A cysteine at the end of a target helix was the most distinctive residue of this site, with leucine, alanine and aromatic side chains of the binder gathered around it. The target was a bacterial antibiotic biosynthesis monooxygenase, and the binder was an 86-residue helical minibinder.

Target sequence: MKPYVSVLQLRSPPDRRAEAIAQFMQRGVLQICRDAVPGFLSGCLLQSQDDPDLACVICEWTDRAAFEQWMCSPLRSPDEPDRLFELSGRSALFELVEELHR

Starting binder sequence: SRRRQRRRVERLRDLLAEVRERYERTGRLSAADRAVIREIYELLEEFRGDGVPAADEVDRISDEDLGDSIEAYGNFLEYLLEVRLR

Folding the sequences together gives this model.
Amino acid sequence: MKPYVSVLQLRSPPDRRAEAIAQFMQRGVLQICRDAVPGFLSGCLLQSQDDPDLACVICEWTDRAAFEQWMCSPLRSPDEPDRLFELSGRSALFELVEELHR
Amino acid sequence: SRRRQRRRVERLRDLLAEVRERYERTGRLSAADRAVIREIYELLEEFRGDGVPAADEVDRISDEDLGDSIEAYGNFLEYLLEVRLR
Repeated sequence: MKPYVSVLQLRSPPDRRAEAIAQFMQRGVLQICRDAVPGFLSGCLLQSQDDPDLACVICEWTDRAAFEQWMCSPLRSPDEPDRLFELSGRSALFELVEELHR
Repeated sequence: SRRRQRRRVERLRDLLAEVRERYERTGRLSAADRAVIREIYELLEEFRGDGVPAADEVDRISDEDLGDSIEAYGNFLEYLLEVRLR
């Protein structure tokens, strides 16, 4: 079974990316995802070194069905009040072809 | 328009049950089955916004990947009926 990878870009309001990151972490978005979806393998939140308002969430899943389960989940709430990050486009979807560790 | 959309979702729930049964029996999804799933992707975009795959990508997803996701699609339709369109 090949891991499935999703990449989602997020944008903060100007000059508020650090605040948006803190909110994301305080709300436990990745932890909610991990707990809701058995096929969640890992997730990370990244901040762009080139665009000060851009961040990115990269998640690894056991298969596409696990990703679809999260996309369909009522716990994935776009209606959260005062959410600072806005989604910047659709998830870019990848199948893992090669992984190398030191 | 809420009543109309609720009726649309109820119909999709019933159609998805038939898709599940055929997939469990055959391991395959017909063009008609994929049309049902495409409508569900349209609802995902409407109710979840950006960050979901586009509905026109359904034709490029394998039968196995879509079939393994049928339970998730069903759960989403029930969420719409119970929460968003009650």

Binder helices 2 and 4 met that cysteine, Cys72, while a binder loop ran past target Met71, Arg90 and Ser91. All structures were predicted, and each change was judged by a computed rating of the interface, with nothing measured. Each candidate was made from the template, meaning the best design so far, and replaced it only by scoring above it.

## Candidate 1: Arg48 and Ser69

Changing binder arginine 48 to glutamate and serine 69 to glutamate made predicted affinity fall sharply. Arg48 had hydrogen-bonded to the backbone of target Cys72, Ser73 and Arg76, and Ser69 had rested against target Glu68. No reliable complex emerged. Glutamate cannot donate such bonds and may have repelled Glu68 from position 69, so either substitution could have been responsible.

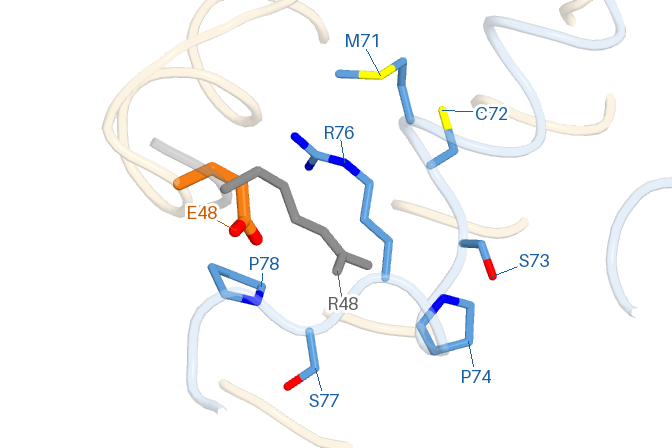
Arginine 48 to glutamate, overlaid on the template pose near target Cys72, Ser73 and Arg76, with the old side chain gray, the new one orange and target residues blue. Only one of the repeated predictions is pictured each time, with dashes for its possible hydrogen bonds; the text goes by what most predictions agree on, which may be fewer bonds.

## Candidate 2: Asp50, Ala54 and Phe76

This candidate changed aspartate 50 to valine, alanine 54 to glutamine and phenylalanine 76 to valine, and scored far below the template. Asp50 had grazed target Leu87 and Gly89, Ala54 had touched Arg90, and Phe76 had covered Cys72. The binder's placement became uncertain, perhaps partly because valine is short and poorly suited to helices.

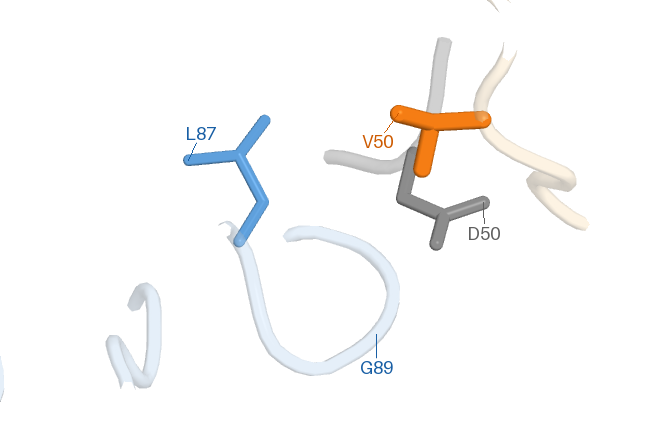
Aspartate 50 to valine, overlaid on the template pose beside target Leu87 and Gly89.

## Candidate 3: Asp65 and Tyr79

With aspartate 65 to methionine and tyrosine 79 to phenylalanine, the design was predicted to bind much worse. The original residues had lain against target Arg64 and Pro74, respectively. The substitutions removed a negative charge near arginine and a ring hydroxyl, but no dependable structure showed which mattered.

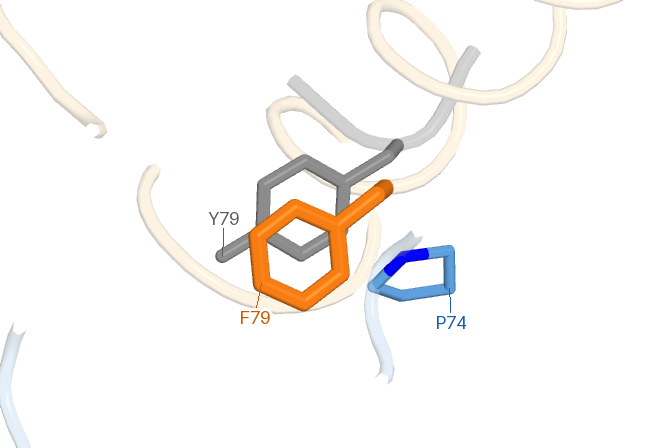
Tyrosine 79 to phenylalanine beside target Pro74.

## Candidate 4: Asp50 and Phe76

Aspartate 50 to asparagine, paired with phenylalanine 76 to methionine, decreased predicted affinity. Asn50 still brushed target Leu87 and Gly89, and Met76 still met Cys72. The binder loop even gained contacts with target Arg76 and Met71, so the contacts did not explain the decline.

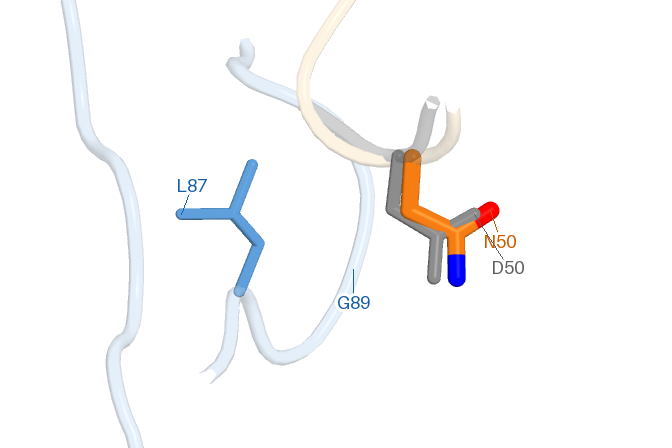
Aspartate 50 to asparagine near target Leu87 and Gly89.

## Candidate 5: Glu45 and Ala54

Substituting glutamate 45 to lysine and alanine 54 to glycine left predicted affinity about level, and the template was kept. Position 45 lost its salt bridge to target Arg90, which Gly54 hardly reached. Binder Asp56 formed a new salt bridge to that arginine, possibly compensating.

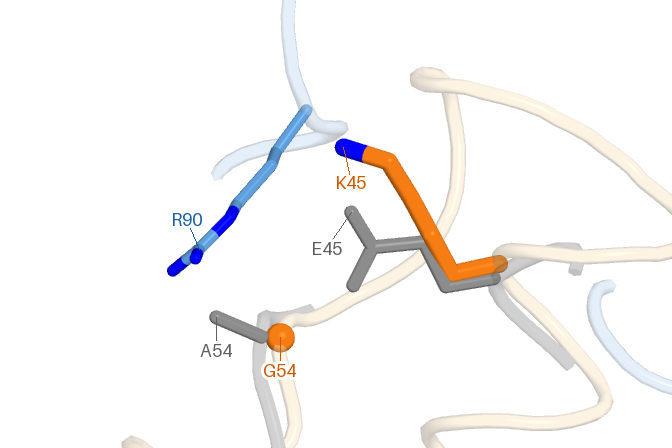
Alanine 54 to glycine and glutamate 45 to lysine around target Arg90.

## Candidate 6: Arg48, Ser69 and Phe76

Arginine 48 to alanine, serine 69 to glycine and phenylalanine 76 to glutamine together lowered predicted affinity steeply. The binder could not be placed with confidence. Alanine lacks arginine's reach to the target backbone, glycine may have loosened helix 4 beside target Glu68, and glutamine offered Cys72 a more polar neighbor.

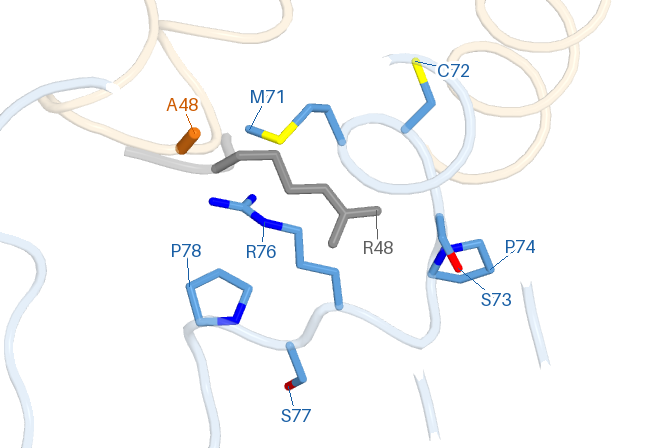
Arginine 48 to alanine, overlaid on the template pose near target Cys72, Ser73 and Arg76.

## Candidate 7: Tyr41 and Ile61

The candidate carrying tyrosine 41 to tryptophan and isoleucine 61 to aspartate scored far below the template. Tyr41 had hydrogen-bonded to target Glu68, and Ile61 had leaned on Arg64. The new contacts were unresolved, but losing either the hydroxyl or the nonpolar packing was a plausible cause.

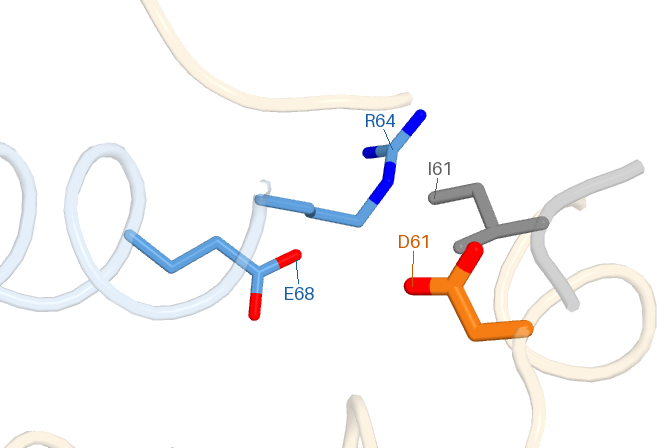
Isoleucine 61 to aspartate near target Arg64 and Glu68.

## Candidate 8: Glu45 and Asp68

After glutamate 45 to arginine and aspartate 68 to glutamate, predicted affinity fell greatly. Glu45 had paired with target Arg90, while Asp68 had only skimmed Ala65. No convincing arrangement remained. Charge reversal alone seemed an incomplete explanation, since lysine at 45 had been tolerated in candidate 5.

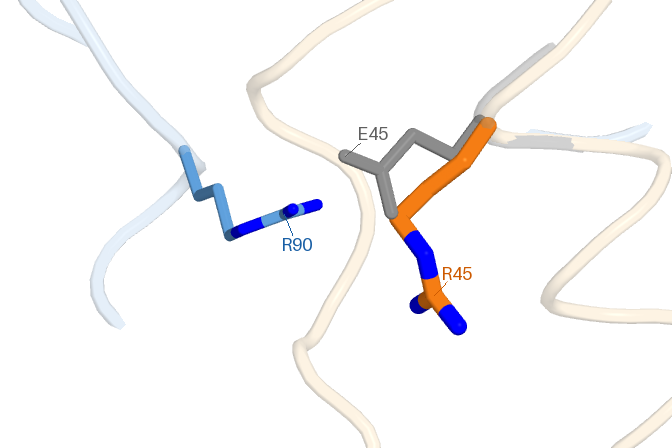
Glutamate 45 to arginine, overlaid on the template pose beside target Arg90.

## Candidate 9: Asp50, Asp65 and Asp68

Changing aspartate 50 to tryptophan, aspartate 65 to glutamate and aspartate 68 to tryptophan gave a design predicted to bind far worse. Asp65 had contacted target Arg64, and the other aspartates had made only glancing contact. The bulky rings may not have fitted, although the modelled complex was too uncertain to tell.

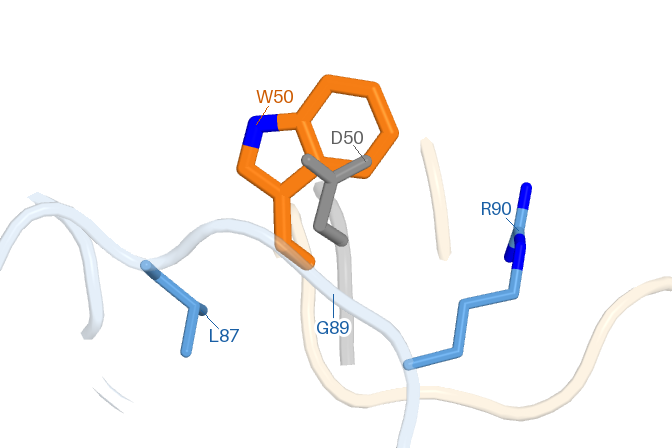
Aspartate 50 to tryptophan near target Leu87, Gly89 and Arg90.

## Candidate 10: Asp65 and Ser69

Aspartate 65 to phenylalanine and serine 69 to asparagine brought a large decrease in predicted affinity. These positions, a turn apart on helix 4, had faced target Arg64 and Glu68. No trustworthy pose was found; larger side chains may have kept the helices apart.

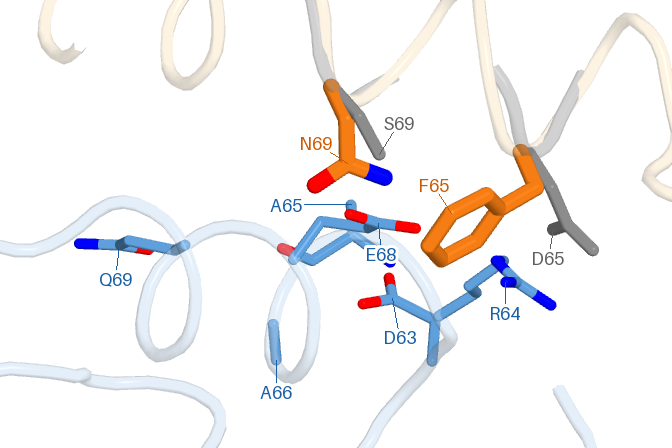
Aspartate 65 to phenylalanine and serine 69 to asparagine, overlaid on the template pose near target Arg64, Ala65 and Glu68.

## Candidate 11: Asp56 and Asp68

With aspartate 56 to glutamate and aspartate 68 to asparagine, predicted affinity rose. Position 56 had no lasting target contact before or after, and position 68 still only skimmed target Ala65, so their contacts offered no explanation. Glutamate's greater preference for helices might have helped helix 3. This candidate became the template, carrying both substitutions forward.

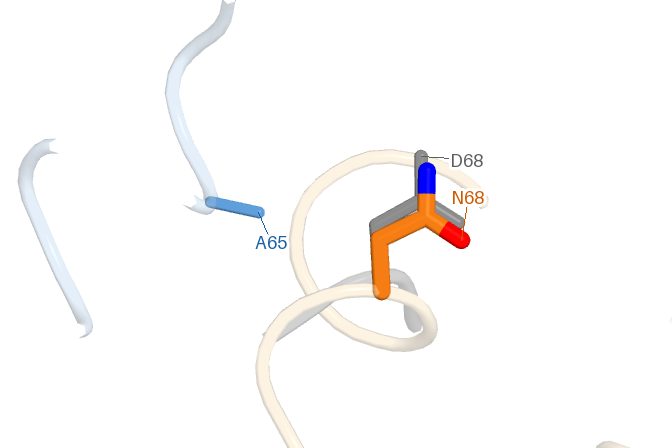
Aspartate 68 to asparagine beside target Ala65.

## Candidate 12: Leu44 and Pro53

Leucine 44 to phenylalanine with proline 53 to leucine scored far below the new template. Phe44 reached target Met71 as well as Cys72, but Leu53 lost proline's contact with Phe67 and merely grazed Arg64. Binder Gly51 lost its hydrogen bonds to target Gly89 and Ser91. This suggested a displaced loop, which a new salt bridge from binder Asp50 to target Arg76 did not offset.

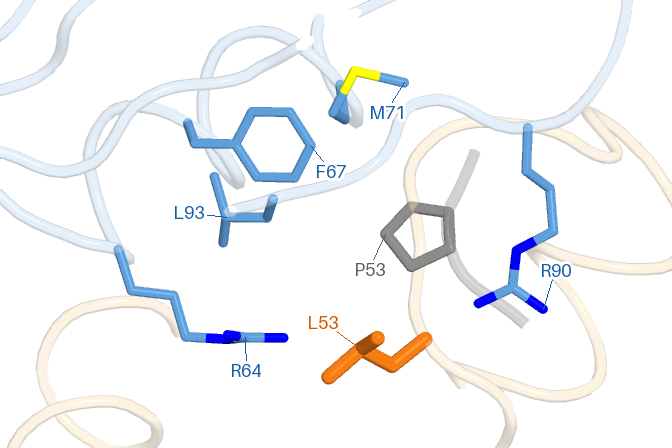
Proline 53 to leucine near target Arg64, Phe67 and Met71.

## Candidate 13: Asp50, Ile61 and Ser69

Combining aspartate 50 to lysine, isoleucine 61 to tryptophan and serine 69 to leucine made predicted affinity fall steeply. The template residues had touched target Leu87, Arg64 and Glu68, respectively. Each replacement was larger, so crowding was possible, but the binder had no well-defined position to inspect.

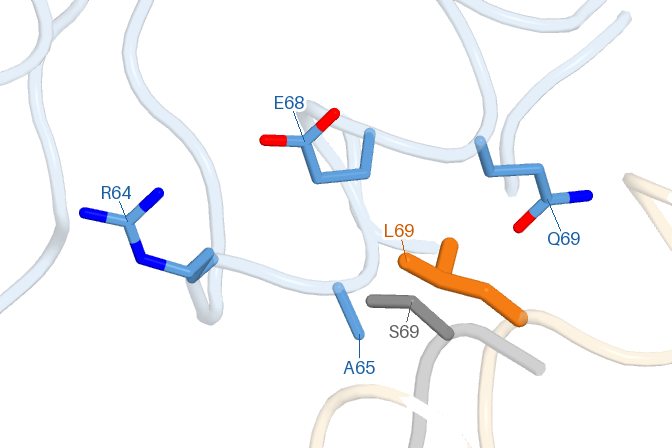
Serine 69 to leucine near target Ala65, Glu68 and Gln69.

## Candidate 14: Asp50 and Glu57

A design with aspartate 50 to asparagine and glutamate 57 to arginine was predicted to bind much worse. Asp50 had rested on target Leu87, whereas Glu57 had no stable target partner. The pose became unreliable, perhaps because a more positive binder segment suited the site's arginines poorly.

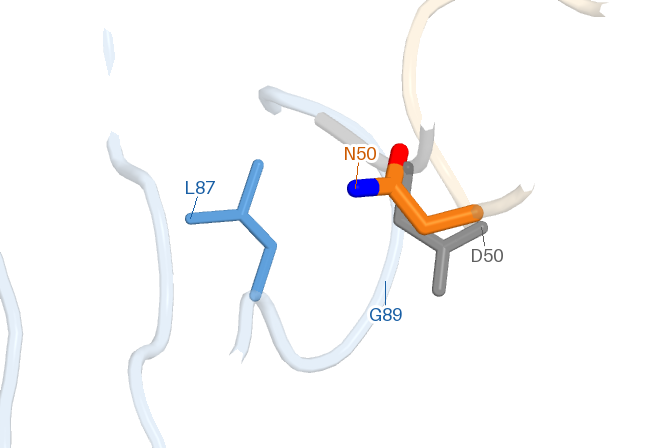
Aspartate 50 to asparagine, overlaid on the template pose beside target Leu87 and Gly89.

## Candidate 15: Asp65 and Tyr73

On changing aspartate 65 to serine and tyrosine 73 to threonine, predicted affinity decreased sharply. Asp65 had met target Arg64, and Tyr73 had spanned Glu68 and Cys72. Threonine was probably too short to do likewise, though no dependable complex confirmed this.

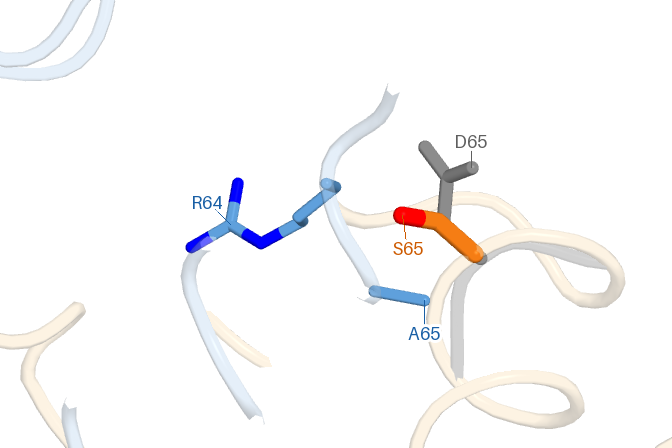
Aspartate 65 to serine, overlaid on the template pose near target Arg64 and Ala65.

## Candidate 16: Gln5, Arg48 and Glu82

Glutamine 5 to glutamate, arginine 48 to glutamine and glutamate 82 to arginine together increased predicted affinity greatly. Of these positions, only 48 engaged the target consistently. Arginine had hydrogen-bonded to the backbone of target Cys72, Ser73 and Arg76 and touched Pro74. Glutamine bonded instead to the backbone of Met71 and Ser73, while its own backbone bonded to Arg76. Binder Gly51 lost a hydrogen bond to target Gly89.

A neutral amide can both donate and accept hydrogen bonds, which may have suited this stretch beside a target arginine, but the other substitutions could also have contributed. All three passed into the new template.

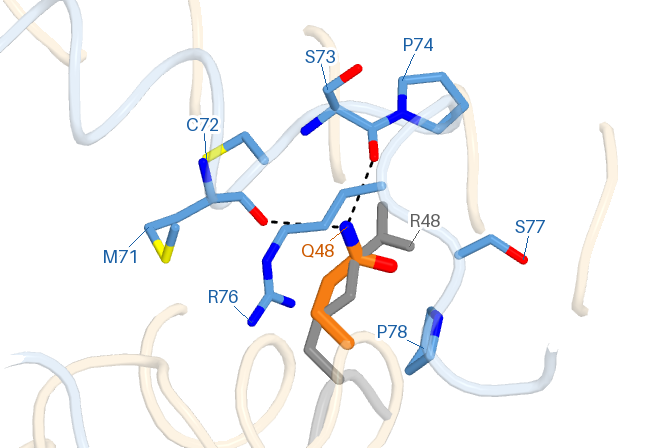
Arginine 48 to glutamine near target Met71, Ser73 and Arg76.

## Candidate 17: Phe47, Pro53 and Tyr73

This candidate changed phenylalanine 47 to leucine, proline 53 to leucine and tyrosine 73 to phenylalanine, and scored far below the template. Position 47 lost a faint contact with target Pro78, and Leu53 kept Phe67 but lost Met71. Phe73 preserved the ring's packing but lacked the hydroxyl that had bonded to target Glu68. Binder Ala72 also came away from target Cys72. Any of these losses could have mattered.

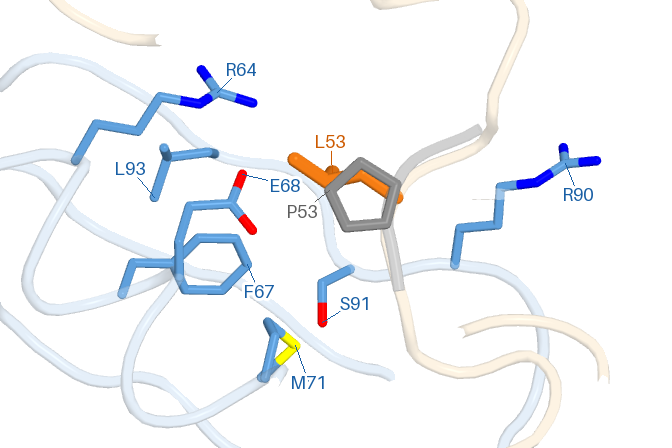
Proline 53 to leucine near target Phe67, Met71 and Leu93.

## Candidate 18: Asp50 and Asp65

Following aspartate 50 to glutamate and aspartate 65 to alanine, predicted affinity fell substantially. Position 50 gave up its backbone hydrogen bond to target Arg76 and only brushed Gly89 and Arg90. Ala65 still touched target Arg64, but presumably without aspartate's electrostatic attraction.

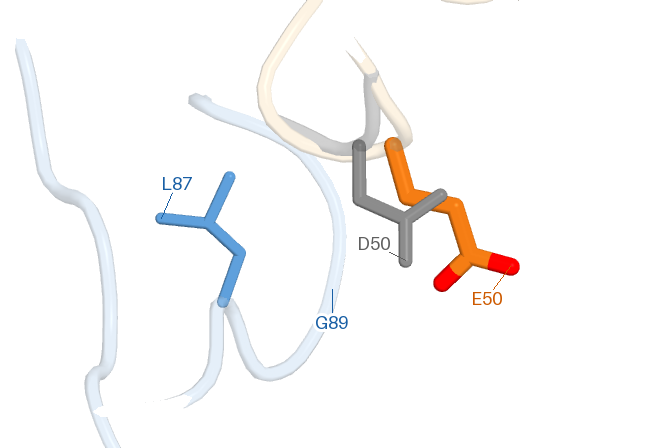
Aspartate 50 to glutamate beside target Leu87 and Gly89.

## Candidate 19: Leu44, Glu45 and Asp65

With leucine 44 to tyrosine, glutamate 45 to tyrosine and aspartate 65 to glutamate, the design was predicted to bind far worse. Leu44 had sat against target Cys72, Glu45 had paired with Arg90, and Asp65 had touched Arg64. No clear binding mode survived, possibly because adjacent tyrosines crowded the interface.

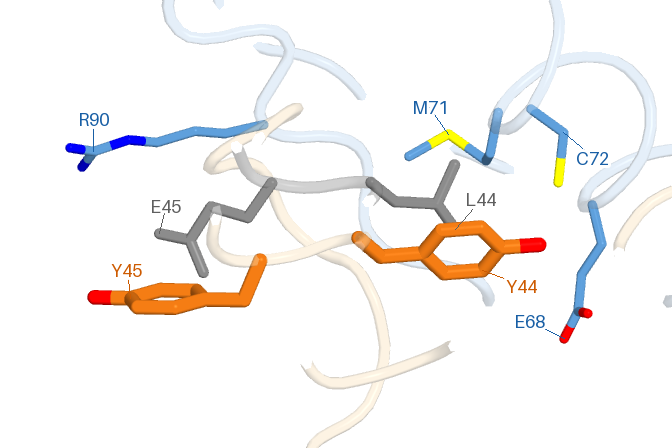
Leucine 44 to tyrosine and glutamate 45 to tyrosine near target Met71, Cys72 and Arg90.

## The resulting design

Candidate 16 was the best overall and was predicted to bind far better than the start. It carried glutamine 5 to glutamate, arginine 48 to glutamine, aspartate 56 to glutamate, aspartate 68 to asparagine and glutamate 82 to arginine.

Final binder sequence: SRRRERRRVERLRDLLAEVRERYERTGRLSAADRAVIREIYELLEEFQGDGVPAAEEVDRISDEDLGNSIEAYGNFLEYLLRVRLR

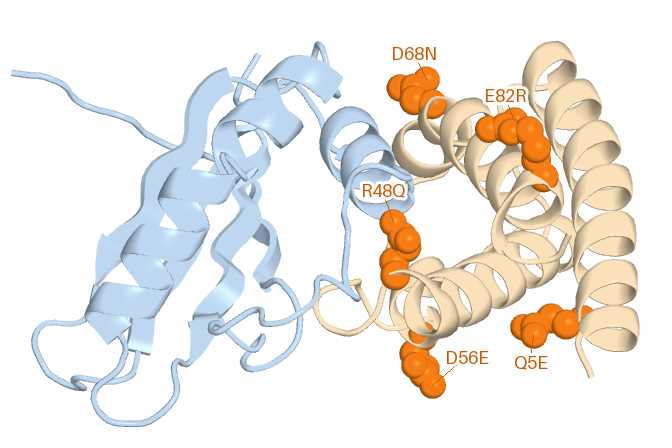
The final complex, with the target pale blue, the binder pale orange and side chains that differ from the start as orange spheres.

No substitution was tested alone, so the preferences at individual positions remained inferences. The predictions favored a largely nonpolar cradle for target Cys72, built from binder Leu44, Ala72, Tyr73 and Phe76, with tyrosine hydroxyls at 41 and 73 bonding to target Glu68. They also favored a neutral amide at 48 facing the target backbone. In the binder loop, Gly51 bonded to target Ser91, Val52 covered Met71, and Pro53 met both Phe67 and Met71.

Around this core, binder Glu45 and Arg84 formed salt bridges with target Arg90 and Asp79, although the first appeared replaceable. Binder Ile61 and Asp65 lay against target Arg64, the small Ser69 against Glu68, and Tyr79 against Pro74. The predictions argued against aromatic rings at 44, leucine in place of Pro53, larger side chains at 69 and removal of the rings at 73 and 76. They also favored keeping the short, acidic Asp50 and Asp65, since every candidate that replaced either scored below its template.